# Editing an antibody Fv against an anti-sigma factor antagonist

The target was an anti-sigma factor antagonist, or possibly one domain of it, and the binder was an antibody Fv.

Target sequence: MALPQLNVHRHDRNTHALLTLAGEIDLTTAPLVRAALTECLRDGIRTVDVDLTAITFCDGSGLNAFLTAYQIAHEAGTTVQLHHPPPPTARVIEITGSGFLLHELHALPRTPAARRVPAASGGAL

Starting Fv: VH: QVQLVQSGAEVKKPGASVKVSCETSGYTFINYRLSWVRQAPGHGLEWMGWILPAKDVENYAQKLQGRVTMTTDTSTSTAYMELRSLRSDDTAVYYCARMIPDDFALDYWGQGTLVTVSS VL: DIQMTQSPSSVSASVGDRVTITCRASQGIDNFLAWFQHKPGKAPKLLIYAASNLQSGVPSRFSGSGSGTDFTLTISSLQPEDFATYYCQQSDSARLTFGQGTRLEIK

Predicted structure:
Amino acid sequence: MALPQLNVHRHDRNTHALLTLAGEIDLTTAPLVRAALTECLRDGIRTVDVDLTAITFCDGSGLNAFLTAYQIAHEAGTTVQLHHPPPPTARVIEITGSGFLLHELHALPRTPAARRVPAASGGAL
Amino acid sequence: QVQLVQSGAEVKKPGASVKVSCETSGYTFINYRLSWVRQAPGHGLEWMGWILPAKDVENYAQKLQGRVTMTTDTSTSTAYMELRSLRSDDTAVYYCARMIPDDFALDYWGQGTLVTVSS
Amino acid sequence: DIQMTQSPSSVSASVGDRVTITCRASQGIDNFLAWFQHKPGKAPKLLIYAASNLQSGVPSRFSGSGSGTDFTLTISSLQPEDFATYYCQQSDSARLTFGQGTRLEIK
């Protein structure tokens, strides 16, 4: 009889954030994900990794809100990647045509920007 | 080529407000945060804050919280910085600068806007 | 906020000299450190980003090193046009901070 809920836990290392999501992603909980990503942007986070291991439900409305938040981060040059979706969640991602989100898995935590070349041309790597 | 062009010099009285503009060209405006930096006579560079265009995301220097507002107009690719309740120690040259997304380096700068608060 | 402390406050040197300016952060900032050159009447100019990467168009006599809390800007052979004030700036935090500056004077 417990109501569906989403818990968002954030752990930072320098400019890298790990967001651990537990519970349900739907139209009513998607604002929590968007708010977490917005605060990452406000805090100057450059890489966000989202751990979906503990997601128990995800519908198309919840995924669409998540994609909107992803687009905002992407336009700001913030890397966002999704990790370890359970099979039901992965199926929703596939059915809605958002499978591209699952192909950028990386080991956590990531090395900071020491290995990245800024978008500037010329003398950088 | 990337260019940031700022509005002209301003003379203000204590207690007034000033709004400086920074019109950008040569890059995709919404993909880069913009910082504002000032230098008072005889002092070093002081970071004031940054804004991420069109996303309602900004961060201000602690000492300016409550006095500064940064906004953007994406239709003209222009950033604005408003400083309220001006004091004589706000006399400075004000710069806008583009922030590289990966390391927040300030790679392109406006020409500067002198704001003089009364004499 | 992260405090950035530069040393020395000023330095006098001759053309051709090797000049070293240091910057210390109040906490670890990895390599999120930039160096700027600022001349009177001009906007600051980015020299070095991410501690050691030379910005496009900057002469190769400029180099940066360090990580964590201690950083160094080096000019390997000082030229007359290098007379300026130099600033370090951290970007590990969302709130950027500059060092107080180092004025380089040519003898």
């Amino acid at each position: 009889m417990a109501l569906p809920q989403l818990n968002v836990h954030r752990h930072d290392r320098n400019t890298h954030a790990l967001l651990t999501l537990a519970g349900e992603i739907d139209l009513t909980t998607a604002p929590l994900v968007r708010a977490a990503l917005t605060e990452c942007l406000r805090d100057g986070i450059r890489t966000v990794d989202v751990d979906l291991t503990a997601i128990t439900f995800c519908d198309g409305s919840g995924l669409n809100a998540f994609l909107t938040a992803y687009q905002i981060a992407h336009e700001a040059g913030t890397t966002v990647q999704l990790h370890h979706p359970p099979p039901p969640t992965a199926r929703v991602i596939e059915i809605t045509g958002s499978g591209f989100l699952l192909h950028e898995l990386h080991a956590l935590p990531r090395t900071p920007a020491a290995r990245r070349v800024p978008a500037a041309s010329g003398g950088a790597l | 080529q990337v260019q940031l062009v700022q509005s002209g010099a301003e003379v203000k009285k204590p207690g007034a407000s000033v709004k400086v503009s920074c019109e950008t060209s040569g890059y995709t405006f919404i993909n880069y945060r913009l910082s504002w930096v000032r230098q008072a006579p005889g002092h070093g560079l002081e970071w004031m804050g940054w804004i991420l265009p069109a996303k309602d995301v900004e961060n201000y220097a602690q000492k300016l919280q409550g006095r500064v507002t940064m906004t953007t107009d994406t239709s003209t690719s222009t950033a604005y910085m408003e400083l309220r309740s001006l004091r004589s120690d706000d006399t400075a040259v004000y710069y806008c600068a583009r922030m590289i997304p990966d390391d927040f380096a300030l790679d392109y700068w406006g020409q500067g806007t002198l704001v003089t608060v009364s004499s | 906020d992260i405090q950035m402390t530069q040393s020395p406050s000023s330095v006098s040197a001759s053309v051709g000299d090797r000049v070293t300016i240091t910057c210390r952060a109040s906490q670890g900032i990895d390599n999120f450190l930039a160096w700027f050159q600022h001349k009177p009447g001009k906007a600051p100019k980015l020299l070095i980003y991410a501690a050691s990467n030379l910005q496009s168009g900057v002469p190769s006599r400029f180099s940066g090193s360090g990580s964590g809390t201690d950083f160094t800007l080096t000019i390997s052979s000082l030229q007359p046009e290098d007379f300026a004030t130099y600033y370090c700036q951290q970007s590990d935090s969302a709130r950027l901070t500059f060092g107080q500056g180092t004025r380089l004077e040519i003898k």

The site took in the target's helical residues L41–D43 and I72–A76, the adjoining loop residues G44, R46 and G77, and the N14–T15 loop. Numbering runs sequentially along each chain, with no antibody scheme applied. Every structure and outcome here was computed, and none was measured at the bench.

Each step was compared with the parent sequence, meaning the best design up to that point.

## 1. Heavy-chain E58T

The E58T mutant was predicted to bind less avidly than the parent sequence. In CDR-H2, E58 had only grazed target R42, and with threonine the complex could not be placed reliably. The glutamate's charge may have suited the nearby arginine, but the contacts did not settle the cause. E58 stayed.

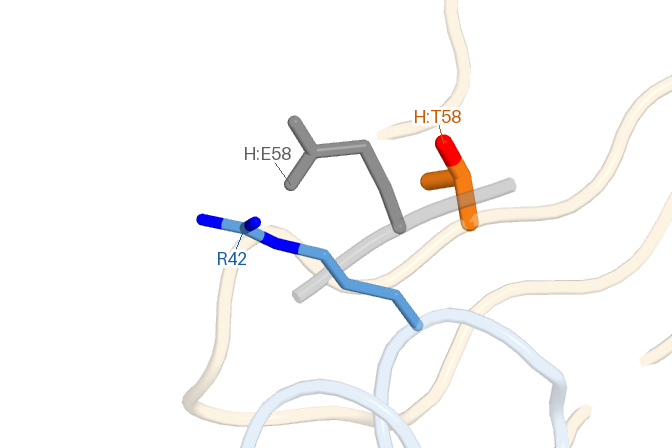
Heavy-chain E58T near target R42, with the old side chain in gray, the new one in orange and target residues in blue. These views use one predicted model apiece and draw its polar contacts as dashes; the text follows the consensus of the predictions, so the two can differ.

## 2. Heavy-chain I100W and light-chain D30Y

Relative to the parent sequence, I100W with D30Y weakened the modelled interaction. I100, in CDR-H3, had made no consistent target contact, while D30, in CDR-L1, had hydrogen-bonded to target N14. The variant gave no trustworthy pose, so neither bulky aromatic could be singled out for blame. Both were dropped.

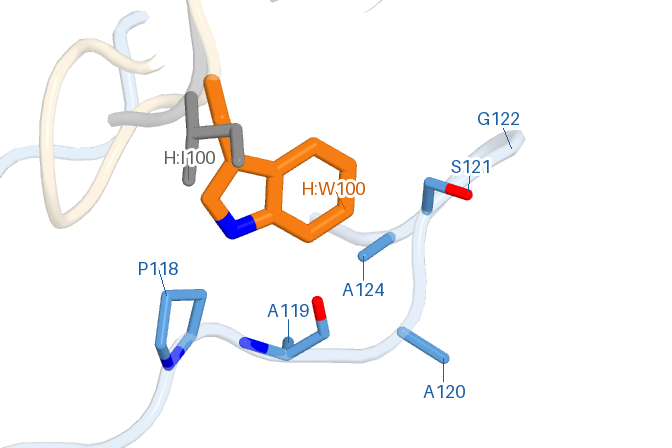
Heavy-chain I100W with target P118, A119, A120, S121, G122 and A124.

## 3. Heavy-chain N31T and K55V

With N31T and K55V, predicted binding improved greatly. In CDR-H1, N31 had merely brushed target E75 and A76, whereas threonine packed against E75. In CDR-H2, K55 had lain against target I72 and formed a salt bridge with E75; valine instead met T38 and L41.

The pose shifted, and heavy-chain L52 took up contact with L41 as heavy-chain V57 left it. Light-chain D30 lost its bond to N14, and light-chain F32 came off T15. Compact nonpolar packing around L41 may have been worth more than an exposed salt bridge, but neither edit was tested alone. Both were carried forward.

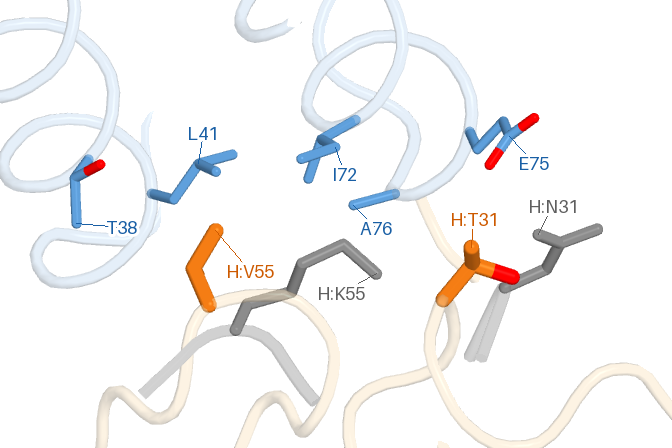
Heavy-chain N31T and K55V with target T38, L41, I72, E75 and A76.

## 4. Heavy-chain G26L

Variant G26L came out as affinity-preserving in the prediction. Neither residue at this CDR-H1 position held a contact with the target, so the added hydrophobic bulk presumably had nothing to bury itself against. The parent sequence was kept.

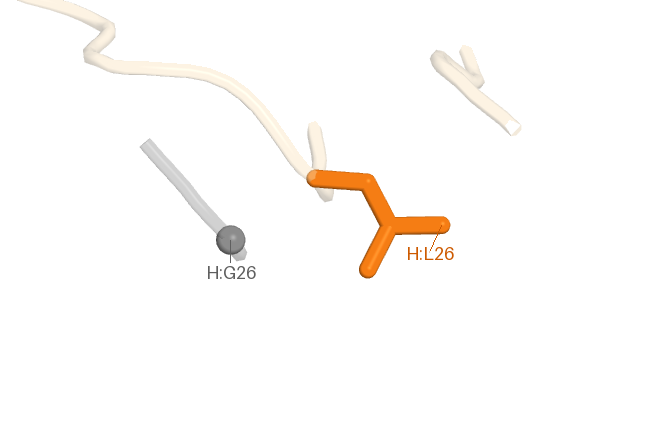
Heavy-chain G26L, with no target residue close enough to be drawn.

## 5. Heavy-chain D103G

D103G was expected to impair binding. D103, in CDR-H3, had hydrogen-bonded through its backbone to target R46, while glycine made no lasting contact. The pose moved: heavy-chain V55 reached target I72, and heavy-chain F104 traded G44 for G77.

Glycine has the same backbone bonding groups, so the effect was probably indirect, perhaps through a more flexible loop. D103 stayed.

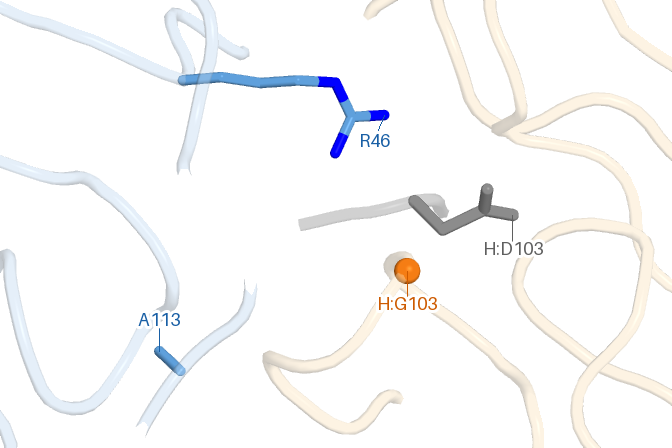
Heavy-chain D103G with target R46 and A113.

## 6. Heavy-chain P101K

Next came P101K, which was predicted to bind more strongly than the parent sequence. This CDR-H3 proline had scarcely reached target A76 and G77. Lysine packed along E75, A76 and G77 and hydrogen-bonded to the E75 backbone, although heavy-chain R33 lost a bond to the A76 backbone.

The last turn of a helix exposes carbonyl oxygens, which plausibly suited a long, positively charged hydrogen-bond donor. K101 joined the parent sequence.

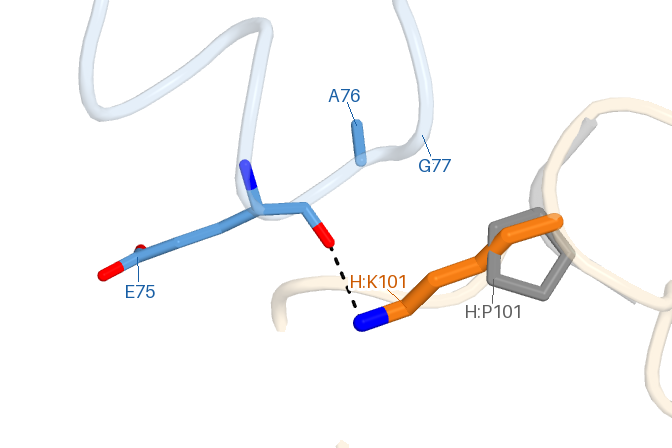
Heavy-chain P101K with target E75, A76 and G77.

## 7. Heavy-chain F104L

The F104L mutant was expected to bind less avidly than the parent sequence. The CDR-H3 phenylalanine had rested on target G44 and R46; leucine kept only R46, and the pose shifted. A flat ring can cover a glycine and the stem of an arginine together, so the smaller, branched leucine may have fitted less well in this background. F104 was retained.

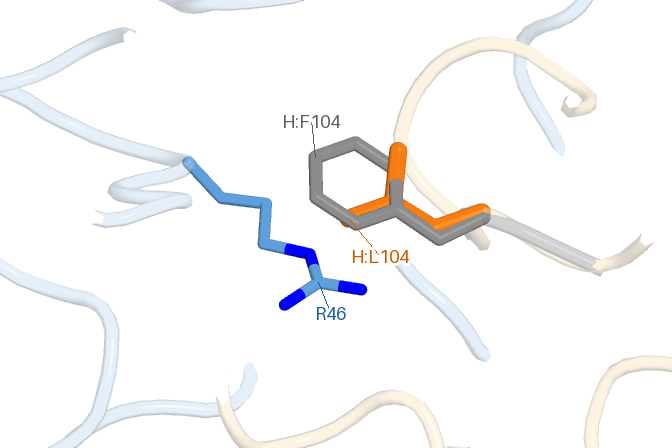
Heavy-chain F104L beside target R46, with the old binder laid onto the new pose.

## 8. Heavy-chain T31M

Relative to the parent sequence, T31M made the computed interaction weaker. Methionine packed on target E75 as threonine had, while heavy-chain D102 lost the bond from its backbone to R46. The longer side chain gained no new partner and may have disturbed CDR-H3, though the contacts did not show how. T31 stayed.

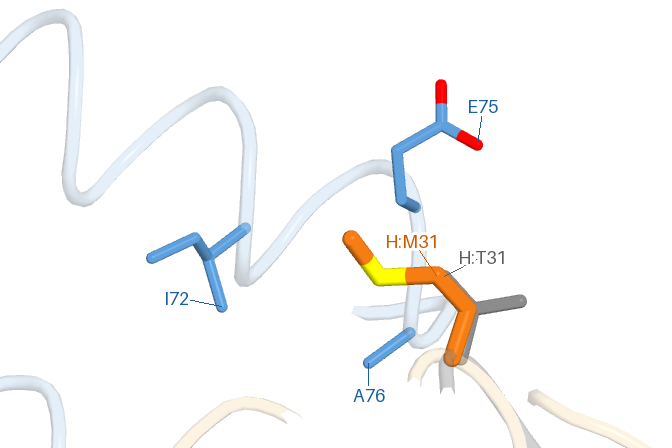
Heavy-chain T31M with target I72, E75 and A76.

## 9. Heavy-chain D102R

With D102R, modelled binding improved. In the parent sequence, this CDR-H3 aspartate had engaged target R46 only through its own backbone. Arginine kept that bond, packed on R46 and G77, and added hydrogen bonds to their backbones and to the strand residues T47 and T79. Heavy-chain K101 stopped packing on E75, and heavy-chain D103 lost its bond to R46.

An acid might seem the natural neighbour for R46, but the available partners here were backbone and threonine oxygens, which likely favored arginine's reach and donor-rich tip. R102 was carried forward.

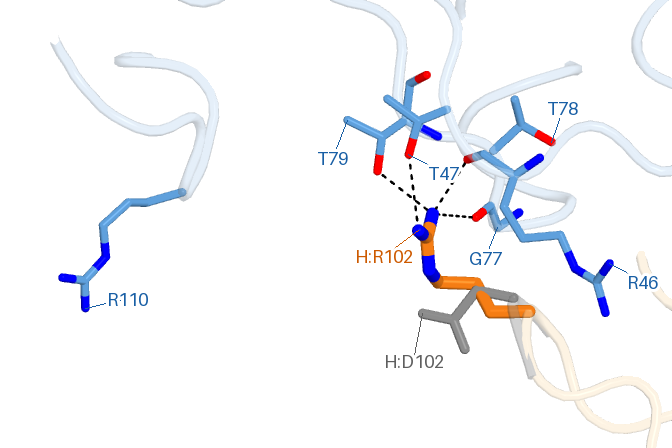
Heavy-chain D102R with target R46, T47, G77, T78, T79 and R110.

## 10. Heavy-chain R102E

Variant R102E was predicted to be affinity-lowering. Glutamate preserved the bond from its backbone to target R46 but lost the rest of arginine's network with R46, T47, G77 and T79. Heavy-chain V55 gained contact with T38, apparently too little to compensate. Like aspartate, glutamate could not donate side-chain hydrogen bonds, which supported the view that this spot wanted a donor. R102 remained.

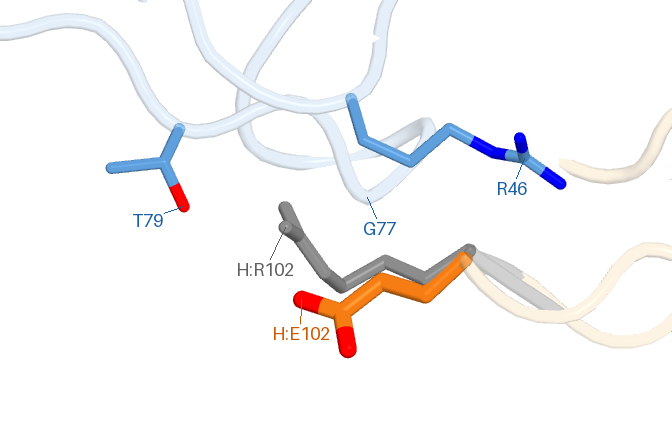
Heavy-chain R102E with target R46, G77 and T79, with the old binder laid onto the new pose.

## 11. Heavy-chain A54I and F104M

A54I with F104M made little difference to predicted binding. In CDR-H2, isoleucine packed against target I72, which alanine had hardly reached, and methionine covered G44 and R46 as phenylalanine had. The pose shifted, restoring the heavy-chain D103 bond to R46 but ending the packing of heavy-chain K101 and R102 on G77. Gains and losses may have cancelled, and neither edit was kept.

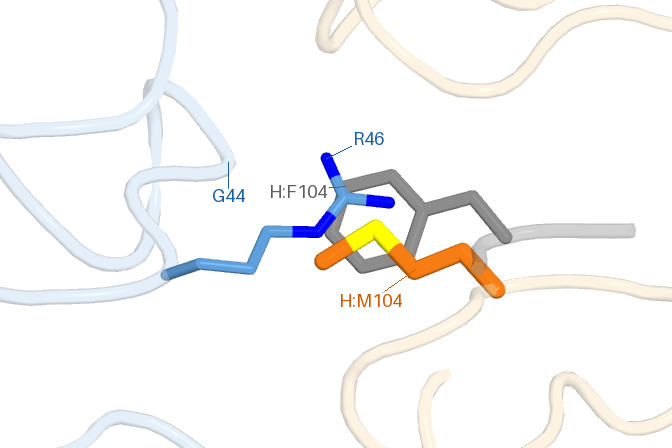
Heavy-chain F104M with target G44 and R46.

## 12. Heavy-chain N59Q and F104L

The N59Q and F104L pair was modelled to bind about as strongly as the parent sequence. In CDR-H2, glutamine kept asparagine's hydrogen bond to the target R42 backbone and added packing on that residue. Leucine again held R46 without G44. Heavy-chain V55 gained T38 and K101 regained E75, while R102 stopped packing on G77.

Glutamine may have offset the cost of leucine seen in step 7, but the parent sequence had also acquired R102 since then, so the credit was uncertain. Neither edit was adopted.

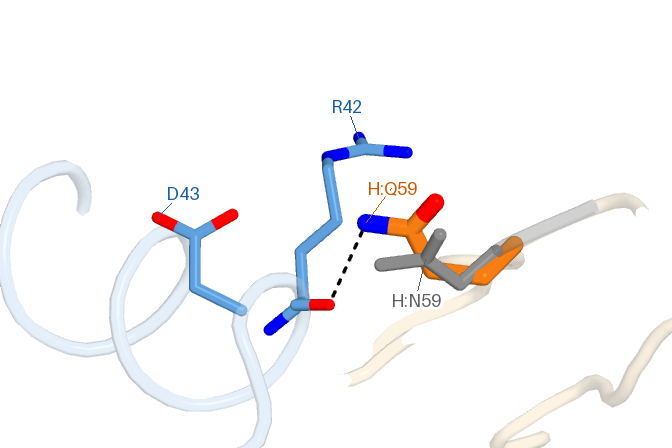
Heavy-chain N59Q with target R42 and D43.

## 13. Heavy-chain A54M and light-chain D92G

The A54M and D92G mutant was expected to bind much as the parent sequence did. Methionine extended beyond alanine's reach to pack on target I72 and E75. In CDR-L3, D92 had hydrogen-bonded to target N14, whereas glycine only skimmed N14 and T15. The new packing may have balanced the lost bond, or both may have mattered little. The parent sequence stood.

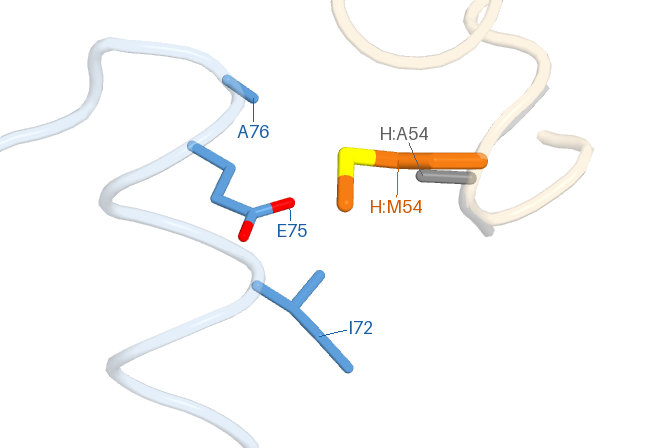
Heavy-chain A54M with target I72, E75 and A76.

## 14. Heavy-chain F104M and light-chain D92F

Relative to the parent sequence, F104M with D92F left the predicted interaction neither stronger nor weaker. Methionine this time touched only target R46, and the new light-chain phenylalanine replaced the N14 hydrogen bond with packing on N14 and T15. Heavy-chain K101 exchanged G77 for E75 packing, and D103 recovered its bond to R46. Neither the G44 contact nor the N14 bond seemed indispensable in this combination. Both edits were left out.

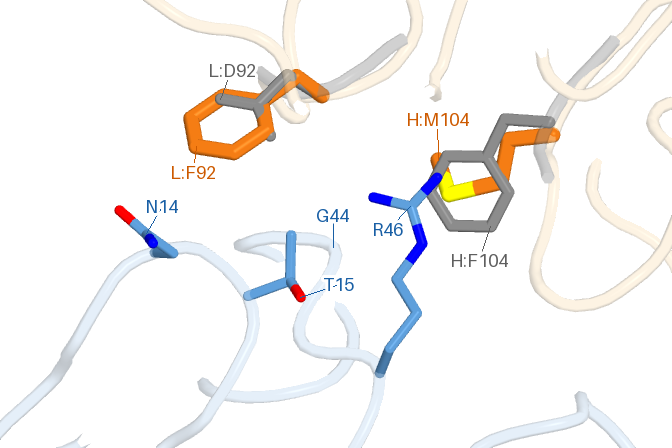
Light-chain D92F and heavy-chain F104M with target N14, T15, G44 and R46.

## What the predictions favored

The best design came from step 9 and carried heavy-chain N31T, K55V, P101K and D102R. It had a confidently modelled interface and was predicted to bind far better than the starting Fv.

Final Fv: VH: QVQLVQSGAEVKKPGASVKVSCETSGYTFITYRLSWVRQAPGHGLEWMGWILPAVDVENYAQKLQGRVTMTTDTSTSTAYMELRSLRSDDTAVYYCARMIKRDFALDYWGQGTLVTVSS VL: DIQMTQSPSSVSASVGDRVTITCRASQGIDNFLAWFQHKPGKAPKLLIYAASNLQSGVPSRFSGSGSGTDFTLTISSLQPEDFATYYCQQSDSARLTFGQGTRLEIK

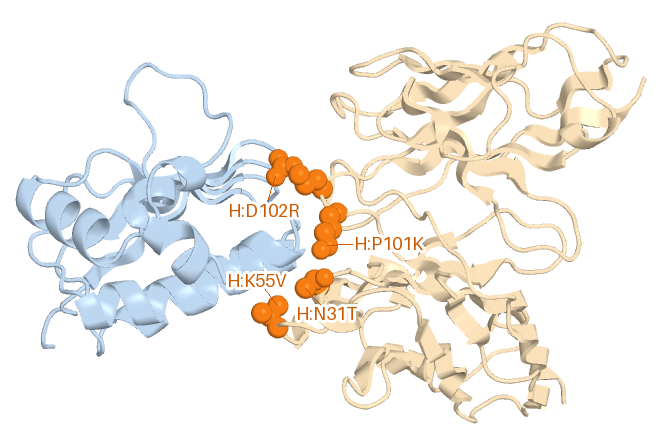
The whole final complex, with the target in pale blue, the binder in pale orange and side chains that differ from the start as orange spheres.

The predictions favored long, positive hydrogen-bond donors in CDR-H3: heavy-chain K101 at the target's E75–G77 helix end, and R102 among R46, T47, G77 and T79. They also favored the compact pairing of heavy-chain T31 against E75 and V55 against L41, with L52 packing alongside.

Heavy-chain R33 and N59 bonded to the L41 and R42 backbones, while W50 and V57 packed on R42. Heavy-chain F104 covered G44 and R46, and methionine was tolerated there in paired edits. Light-chain F32 and S91 also held R46, A94 met D43, and D92 bonded to N14.

The heavy-chain choices to avoid were an acid at 102, glycine at 103, methionine at 31, threonine at 58 and F104L on its own, along with heavy-chain I100W combined with light-chain D30Y. Extra bulk at heavy-chain 26, or in the paired edits at heavy-chain 54 and light-chain 92, brought no predicted gain.